The target, the FCP1 homology domain of Cryptococcus neoformans TIM50: PHQRPYTLCIDLEGLLVHSSWDRTHGWRTAKRPGVDYFLGYLSQFYEIVLFSSQPLYTAAPIAEKIDPYQAFMPYRLFRESTRSVKGKVVKDISFLNRDPSKVIVLDVNPEHVALQPENGIVLQPWNGSPGDKGLVDMIPFLESI

The starting binder, a 125-residue nanobody: QVQLVESGGGLVQPGGSLRLSCAASGFIFKINTMNWVRQPPGKGLEWVSDINPNNGKKTYADSVEGRFTIIRDNDKKMVYLQMTSLKTEDTAVYYCARGQLTLYGTPSIKDLTYEGQGTQVTVSS

A model of the two together, with the target as the first chain:
């Protein structure tokens, strides 16, 4: 029980999952290919913080499905922990009480990281495609840091 | 405090060589793209080169392809621009700039962050 040197803040919708509405089944949420491995493996190198721009009531149940018992993502932040800057939702890492030189924000919306863009990595939002490799392709890069 | 400090500029003759350096500090160097951008006399900013931290890919403006080489040293947090076969039209103030790593959208010169004063390169007989 010791701290990992880096904090990895990760988005939810578009990064780890894809949610869609369909009249027959209602809301459906799919896990991005490789998300279980991504979380399990990188949790060995990073303190993983879920940081979603969605409200707690929307995102918390999805987070619980992905990581029951909080094994890989022990800290979870939602819209209520975001800041409004010029009408945009921003994830201000200065509120994390962490060394900012050791915080990485992995997101799908560049507006979310606008206050500290040097801490952000912005990926293409996942559209639900089952052949997607966007998440797993980041693992070697994140491991090398 | 984020800093980018450019150096290595000077006066050279056409056909000459010069190596520019950029010292970076105060941010996670390994996750940022690094860029060279120049401003010729009386003109706007012109993108020169970048290097991607994720895959190491180097790209160059057509006007410098084959003559300039961008190099990054993650351990020393340095970026270099090795310039050869210099032409008078390469005369400019050269800036080092950092950009967010993104796999989405096309980066614009206006999206880069400039912190330094630049370094003057003058190519003249």
């Amino acid at each position: 029980p010791h701290q990992r040197p880096y904090t990895l803040c990760i988005d939810l919708e578009g990064l780890l999952v894809h949610s869609s509405w369909d009249r027959t089944h209602g809301w459906r949420t799919a896990k991005r290919p490789g998300v279980d491995y991504f979380l399990g493996y990188l949790s060995q190198f990073y303190e993983i913080v879920l940081f979603s721009s969605q409200p707690l009531y929307t995102a918390a149940p999805i987070a619980e499905k992905i990581d029951p018992y909080q094994a890989f993502m022990p800290y979870r932040l939602f819209r209520e922990s975001t800041r409004s800057v010029k009408g945009k939702v921003v994830k201000d890492i200065s509120f994390l009480n962490r060394d900012p030189s050791k915080v990485i924000v992995l997101d799908v919306n560049p507006e979310h990281v606008a206050l500290q863009p040097e801490n952000g990595i912005v990926l293409q939002p996942w559209n639900g495609s089952p052949g997607d490799k966007g998440l797993v392709d980041m693992i070697p890069f994140l491991e090398s840091i | 405090q984020v800093q980018l400090v450019e150096s290595g500029g000077g006066l050279v003759q056409p056909g000459g060589s010069l190596r520019l350096s950029c010292a970076a500090s105060g941010f996670i160097f390994k996750i940022n793209t690094m860029n060279w951008v120049r401003q010729p006399p009386g003109k706007g900013l012109e993108w020169v080169s970048d290097i991607n931290p994720n895959n190491g890919k180097k790209t160059y403006a057509d006007s410098v392809e084959g003559r300039f080489t961008i190099i990054r040293d993650n351990d020393k947090k340095m970026v270099y621009l090795q310039m050869t076969s210099l032409k008078t039209e390469d005369t400019a103030v050269y800036y080092c700039a950092r950009g967010q790593l993104t796999l989405y959208g096309t980066p614009s010169i206006k999206d880069l962050t400039y912190e330094g004063q630049g370094t003057q390169v003058t190519v003249s007989s």

The site centred on a target strand, G120 to L123. To one side lay a hydrophobic patch of I104, F141 and I145, and nearby were P110, P117 and the acidic E118. Nanobody residues are numbered sequentially here, rather than by an antibody scheme. All structures were modelled, and every statement about binding is a prediction drawn from those models, with nothing measured.

The first mutant was P53W, at a CDR2 proline that only grazed target F141. Computed binding went down sharply, and no reliable pose emerged. There were thus no new contacts to read, though the indole may have been too bulky or the loop may have depended on proline's rigidity.

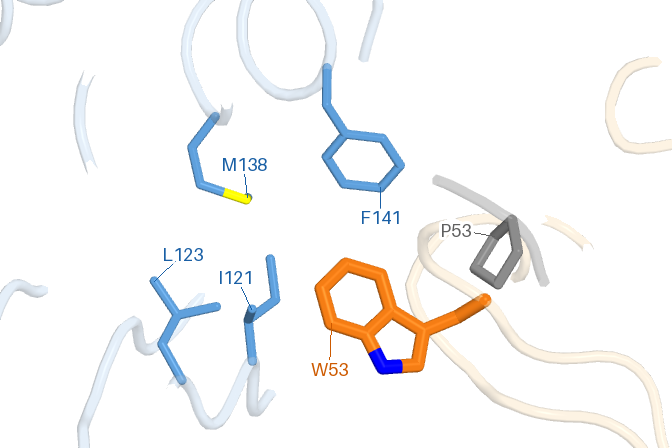
P53W near target I121, L123, M138 and F141, with the old side chain gray, the new one orange and target residues blue. Here and below, any dashes link polar atoms that lie close in one sampled model; some don't hold up in repeat predictions, and the text doesn't count them.

Q100I+T102R+K110R altered CDR3. Q100 had hydrogen-bonded to the backbone of target P117 and rested on V122, which T102 merely brushed, while K110 had no lasting contact. This mutant ranked higher and became the template, the design on which further substitutions were made. I100 lay against target P117, G120 and V122, R102 reached P110, and R110 stayed free. Wider coverage of this mostly nonpolar surface probably helped, although no single substitution could be credited.

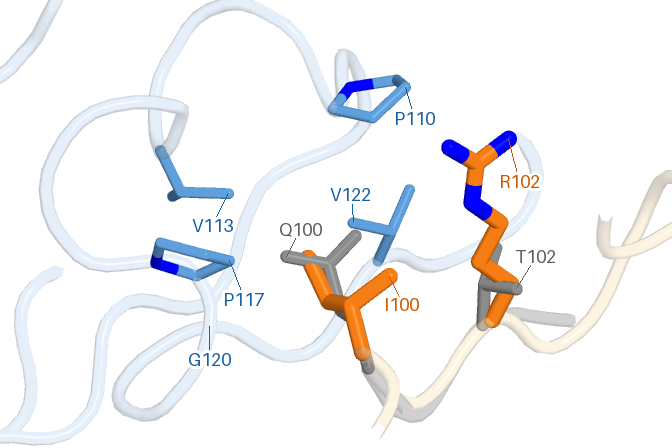
Q100I and T102R with target P110, V113, P117, G120 and V122.

In N54L+I100P+I109L, the asparagine had touched target F141, I100 had covered P117, G120 and V122, and I109 had no steady partner. The mutant ranked slightly lower. L54 added target M138, but the proline kept only P117, and binder F27 and N32 stopped packing against target E118. Losses around the proline may have outweighed any gain from L54.

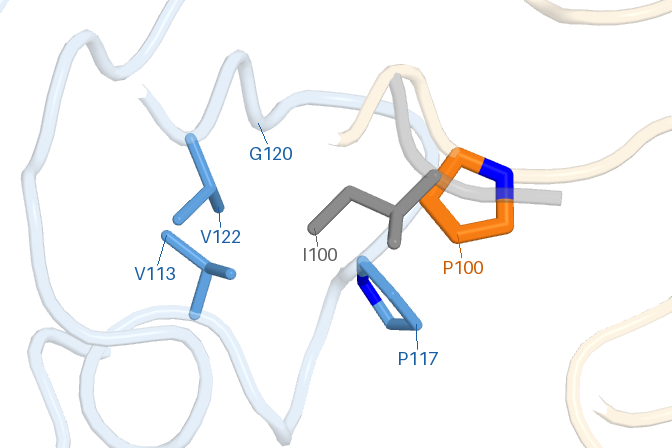
I100P with target V113, P117, G120 and V122.

Y104W enlarged a CDR3 ring that lay along target V122, L123 and Q124. It was a poorer predicted binder. The tryptophan met target Q124 and P125 but left V122 and L123, suggesting that the larger ring could not settle as closely against the strand.

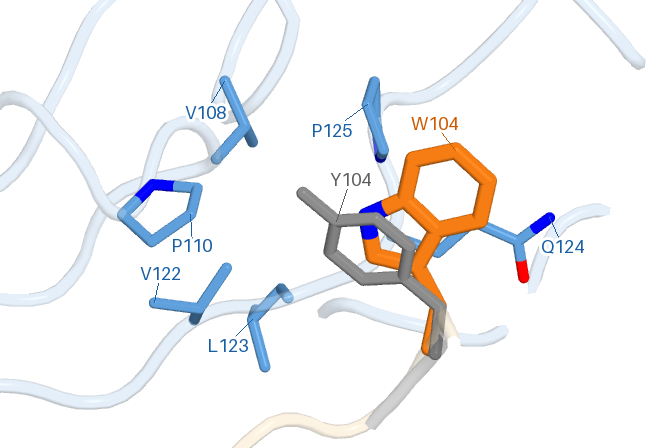
Y104W with target V108, P110 and V122 to P125.

I100T+Y104F put a hydroxyl where isoleucine had met target P117, G120 and V122, and removed one from the ring beside V122 to Q124. Computed binding was essentially unchanged, and the template was retained. T100 hydrogen-bonded to the backbone of target P117 and touched G120, while F104 kept V122 and L123. The new bond may have compensated for the reduced packing.

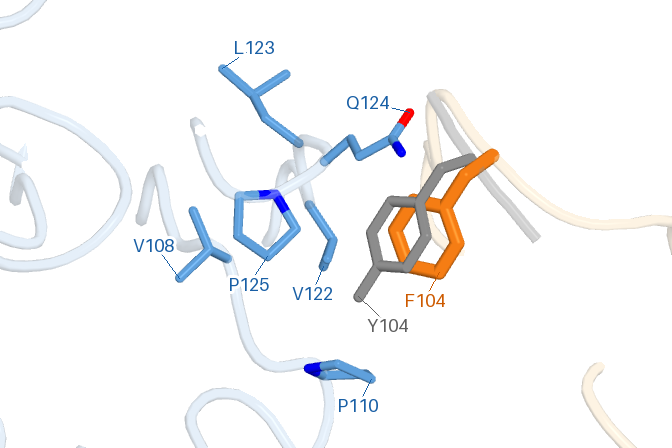
Y104F with target V108, P110 and V122 to P125.

L101V shortened a leucine that sat against target I121 and F141 while its backbone hydrogen-bonded to that of V122. The mutant ranked far lower and could not be placed on the target with confidence. Valine branches closer to the main chain, so it plausibly could not reach the hydrophobic patch while preserving that backbone pairing.

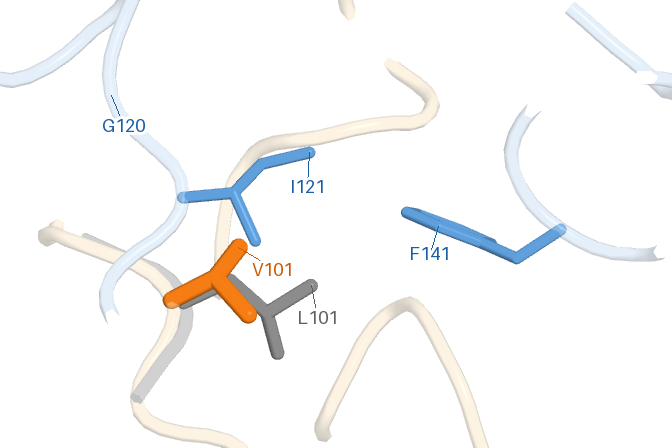
L101V with target G120, I121 and F141.

N54L+P107L replaced the asparagine beside target F141 and a CDR3 proline with no persistent contact. Computed binding went up greatly, and this became the template. L54 touched both M138 and F141 of the target, binder K30 took over from I31 against target I145, and L107 stayed off the interface. Leucine suits methionine and phenylalanine neighbours, making it a likely contributor, but removing the proline could also have helped by changing the loop's shape.

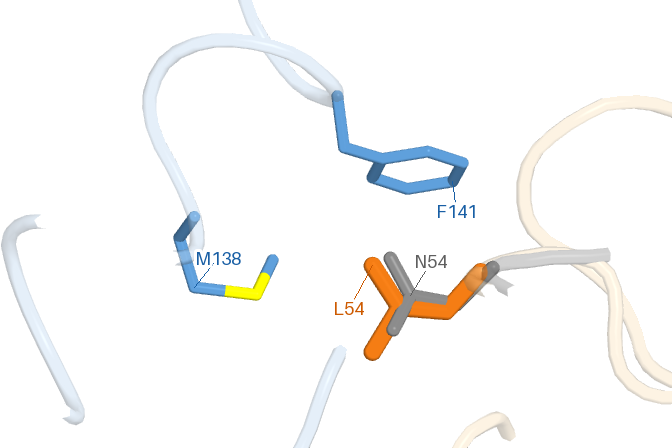
N54L with target M138 and F141.

Next came I28V+I100P. In CDR1, I28 had contacted target Y6 and S101, while I100 still covered P117, G120 and V122. The pair ranked lower. V28 kept its partners and added target I104, but the proline again held only P117. Binder F27 and N32 lost their packing with target E118 and R98 its salt bridge, although binder T113 gained a hydrogen bond there. The resemblance to the earlier I100P mutant suggested that proline disturbed how the loops sat.

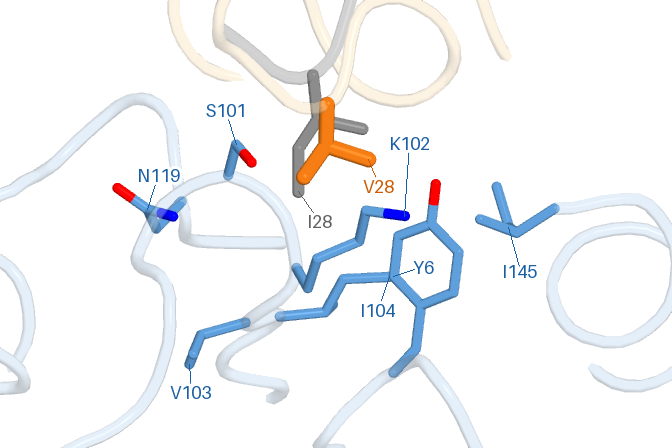
I28V with target Y6, S101 to I104, N119 and I145.

F27H+K30V changed the ring resting on target E118 and a lysine that hydrogen-bonded to the backbone of target S144 and leaned on I145. Computed binding went down. H27 stayed on E118 and added a hydrogen bond, while binder R98 lost contact with that glutamate. V30 retained I145 but could not bond to S144. The new polar contact apparently did not repay what was lost, though either substitution could have been responsible.

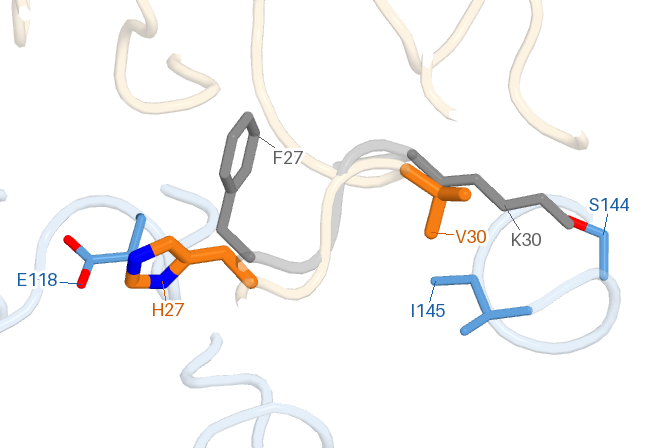
K30V and F27H with target E118, S144 and I145.

I100T+Y104F was then made on the newer template. I100 had the same partners as before, but Y104 now spanned target V122 to P125 and hydrogen-bonded to the backbone of V108. The result was a slightly poorer predicted binder. T100 again bonded to target P117, whereas F104 touched only Q124. The tyrosine hydroxyl probably mattered more once it had a backbone partner.

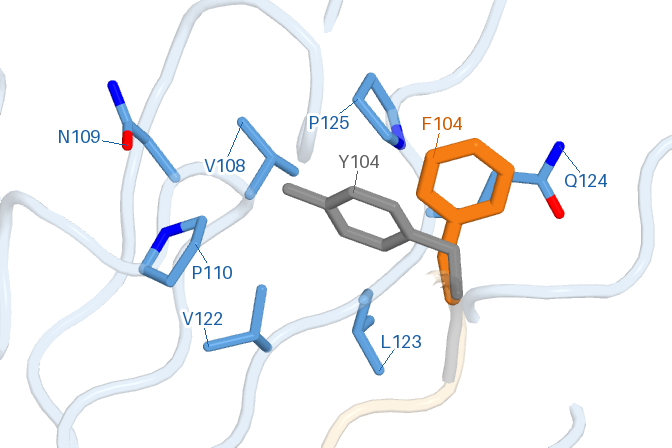
Y104F with target V108 to P110 and V122 to P125.

K30H+I31T replaced the lysine at target S144 and I145, together with an isoleucine nestled among target I104, N119, I121 and F141. Computed binding fell steeply. H30 only skimmed F141 and I145, and T31 touched I121, F141 and I145 but gave up I104 and N119. A smaller, polar side chain in this hydrophobic patch was a likely cost, as was losing the lysine's hydrogen bond.

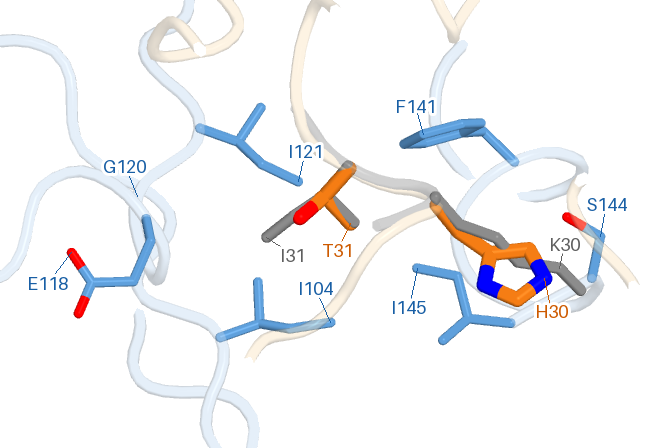
I31T and K30H with target residues including I104, I121, F141, S144 and I145.

In F27K+I28W, the outgoing phenylalanine had touched target E118 and the isoleucine Y6 and S101. This mutant ranked far lower. K27 went to target Y6 and S101 instead of pairing with the glutamate. W28 spread widely, reaching target I104, N119 and I145 and bonding to the backbone of target P100 and V103. Meanwhile binder K30 lost S144 and I145, and I31 lost I104. The indole may have won its contacts by displacing its neighbours, a reminder that touching more need not mean fitting better.

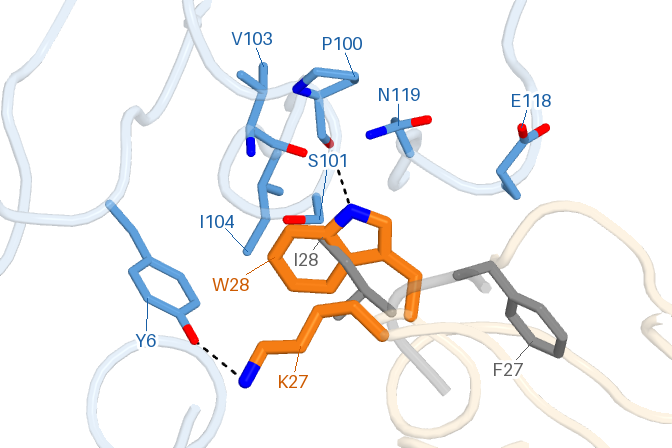
I28W and F27K with target Y6, P100, S101, V103, I104, E118 and N119.

P53Y+R98S exchanged the proline at the edge of target F141 and the arginine that lay against target E118 in a salt bridge. It was a much poorer predicted binder. Y53 packed against F141, but S98 made no steady contact and binder R102 lost target P110. Given P53W, an aromatic ring at 53 was again suspect, although the short serine may have added to the cost.

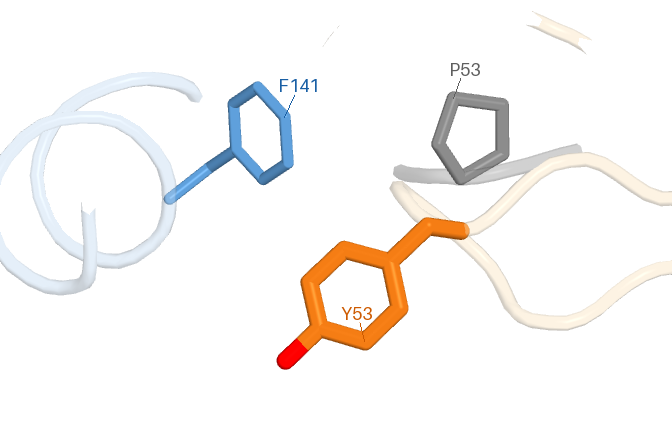
P53Y with target F141.

N32F+R98K+Y104F involved N32, which touched target E118 and bonded to its backbone, the arginine paired with that same glutamate, and the tyrosine bonded to target V108. Computed binding dropped a long way, and the model gave no dependable pose. Both phenylalanines removed hydrogen-bonding groups, a possible cause, but there were no trustworthy contacts to check it against.

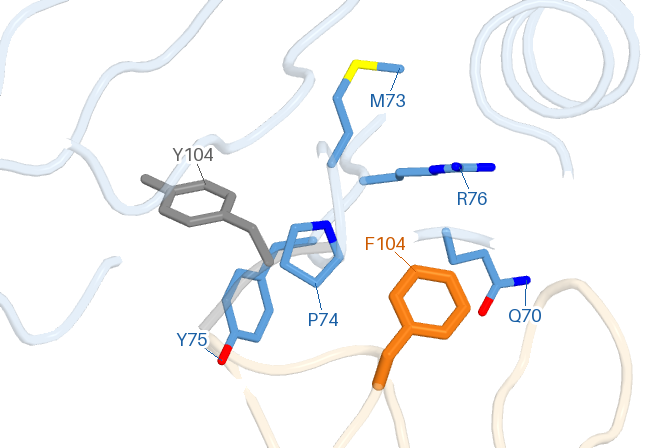
Y104F, with the old binder laid onto the new pose, near target Q70, M73, P74, Y75 and R76.

F27Y+I31M+R102Y altered the ring on target E118, the isoleucine in the patch around target I121 and F141, and the arginine lying across target P110 and V122. It ranked far lower, with no convincing placement of the nanobody. A poor fit of methionine at 31 was one possibility, but the substitutions could not be separated.

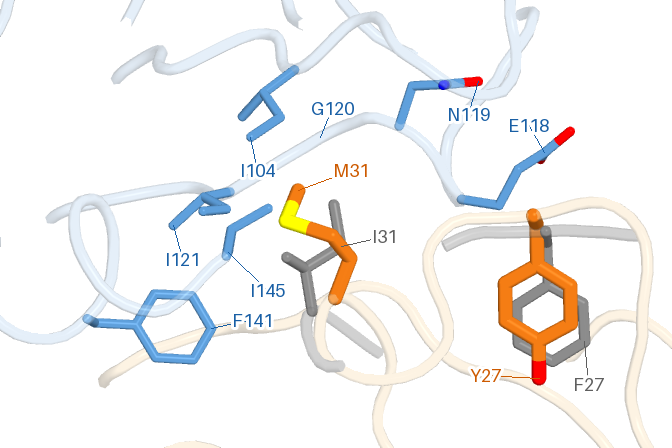
I31M and F27Y with target I104, E118 to I121, F141 and I145.

I31M+L54F changed that same isoleucine along with the leucine on target M138 and F141. Computed binding went down markedly. M31 kept target I104, N119 and I121 but lost F141, whereas F54 preserved the leucine's partners. Binder F27 also left target E118, and K30 moved from target S144 and I145 to F141. With the losses concentrated in CDR1, the flexible, unbranched methionine seemed the likelier cause.

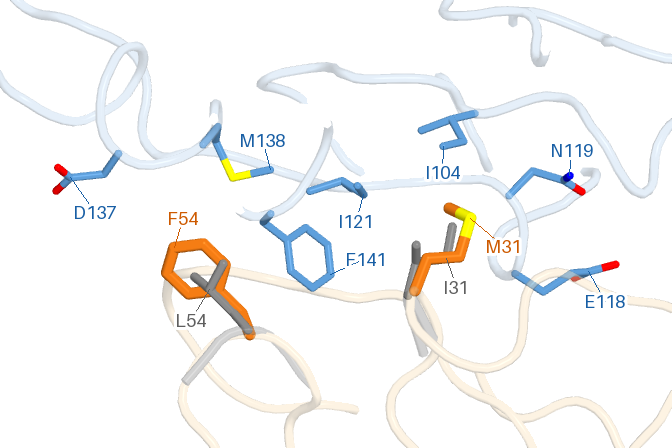
I31M and L54F with target residues including I104, N119, I121, M138 and F141.

In L54F+R102L, the leucine had touched target M138 and F141, and the arginine P110 and V122. The mutant ranked about level with the template and was not carried forward. F54 added target D137, and L102 matched the arginine's contacts. Position 102 therefore seemed to need nonpolar packing more than charge, and the tolerance of F54 here strengthened the case against M31.

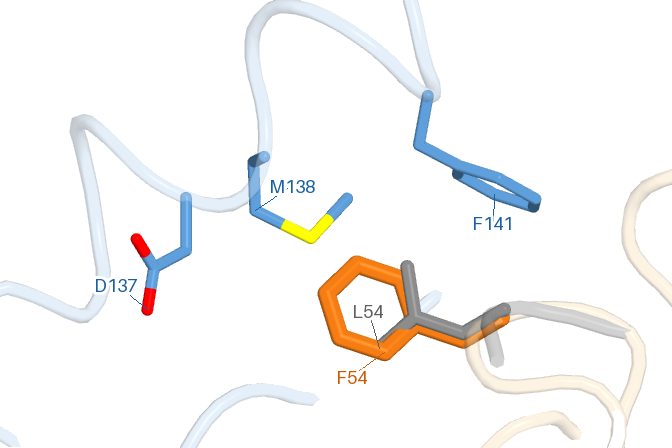
L54F with target D137, M138 and F141.

R98H, on its own, replaced the arginine that packed against target E118 and formed a salt bridge with it. Computed binding went up slightly, making this the template. H98 still touched E118 without the bridge, binder I28 gained target K102 and I104, and L54 lost target M138. The salt bridge was apparently dispensable, but the contacts did not clearly explain the small gain.

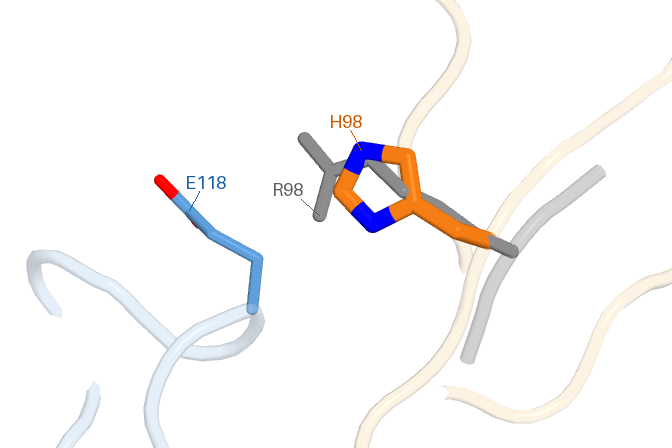
R98H with target E118.

The best design overall was thus N54L+R98H+Q100I+T102R+P107L+K110R, a far better predicted binder than the starting nanobody, with a confidently modelled interface.

Its sequence: QVQLVESGGGLVQPGGSLRLSCAASGFIFKINTMNWVRQPPGKGLEWVSDINPLNGKKTYADSVEGRFTIIRDNDKKMVYLQMTSLKTEDTAVYYCAHGILRLYGTLSIRDLTYEGQGTQVTVSS

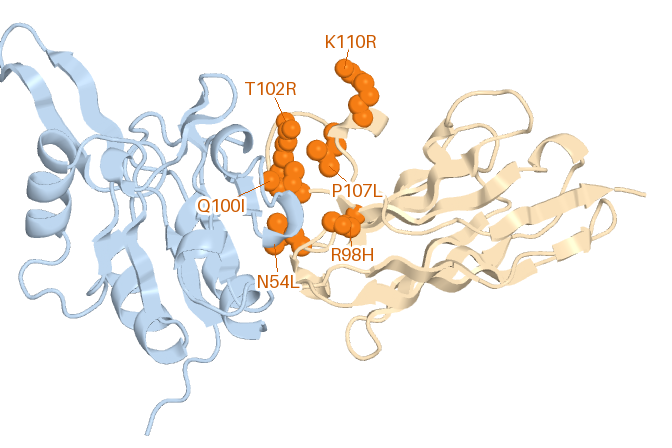
The whole final complex, with the target pale blue, the binder pale orange and side chains that differ from the start as orange spheres.

The predictions favored a binder whose L101 and L103 paired through their backbones with target V122, while L101 and I31 covered target I121 and F141. Around that core they favored a hydrophobic residue at binder position 54, either leucine or phenylalanine, and isoleucine at 100, with threonine close behind. Arginine or leucine served at 102 against target P110, and tyrosine was preferred at 104, where it could both follow the strand and bond to target V108. Target E118 was best met by binder F27, N32 and H98, with no need for a salt bridge, while I28 and K30 held the edge near target Y6 and S144.

The clearest things to avoid were valine at binder position 101 and tryptophan at 53 or 104, each of which lowered computed binding alone. On the weaker evidence of combined substitutions, the predictions also disfavored proline at 100, threonine or methionine at 31, and aromatic bulk at 28 or 32.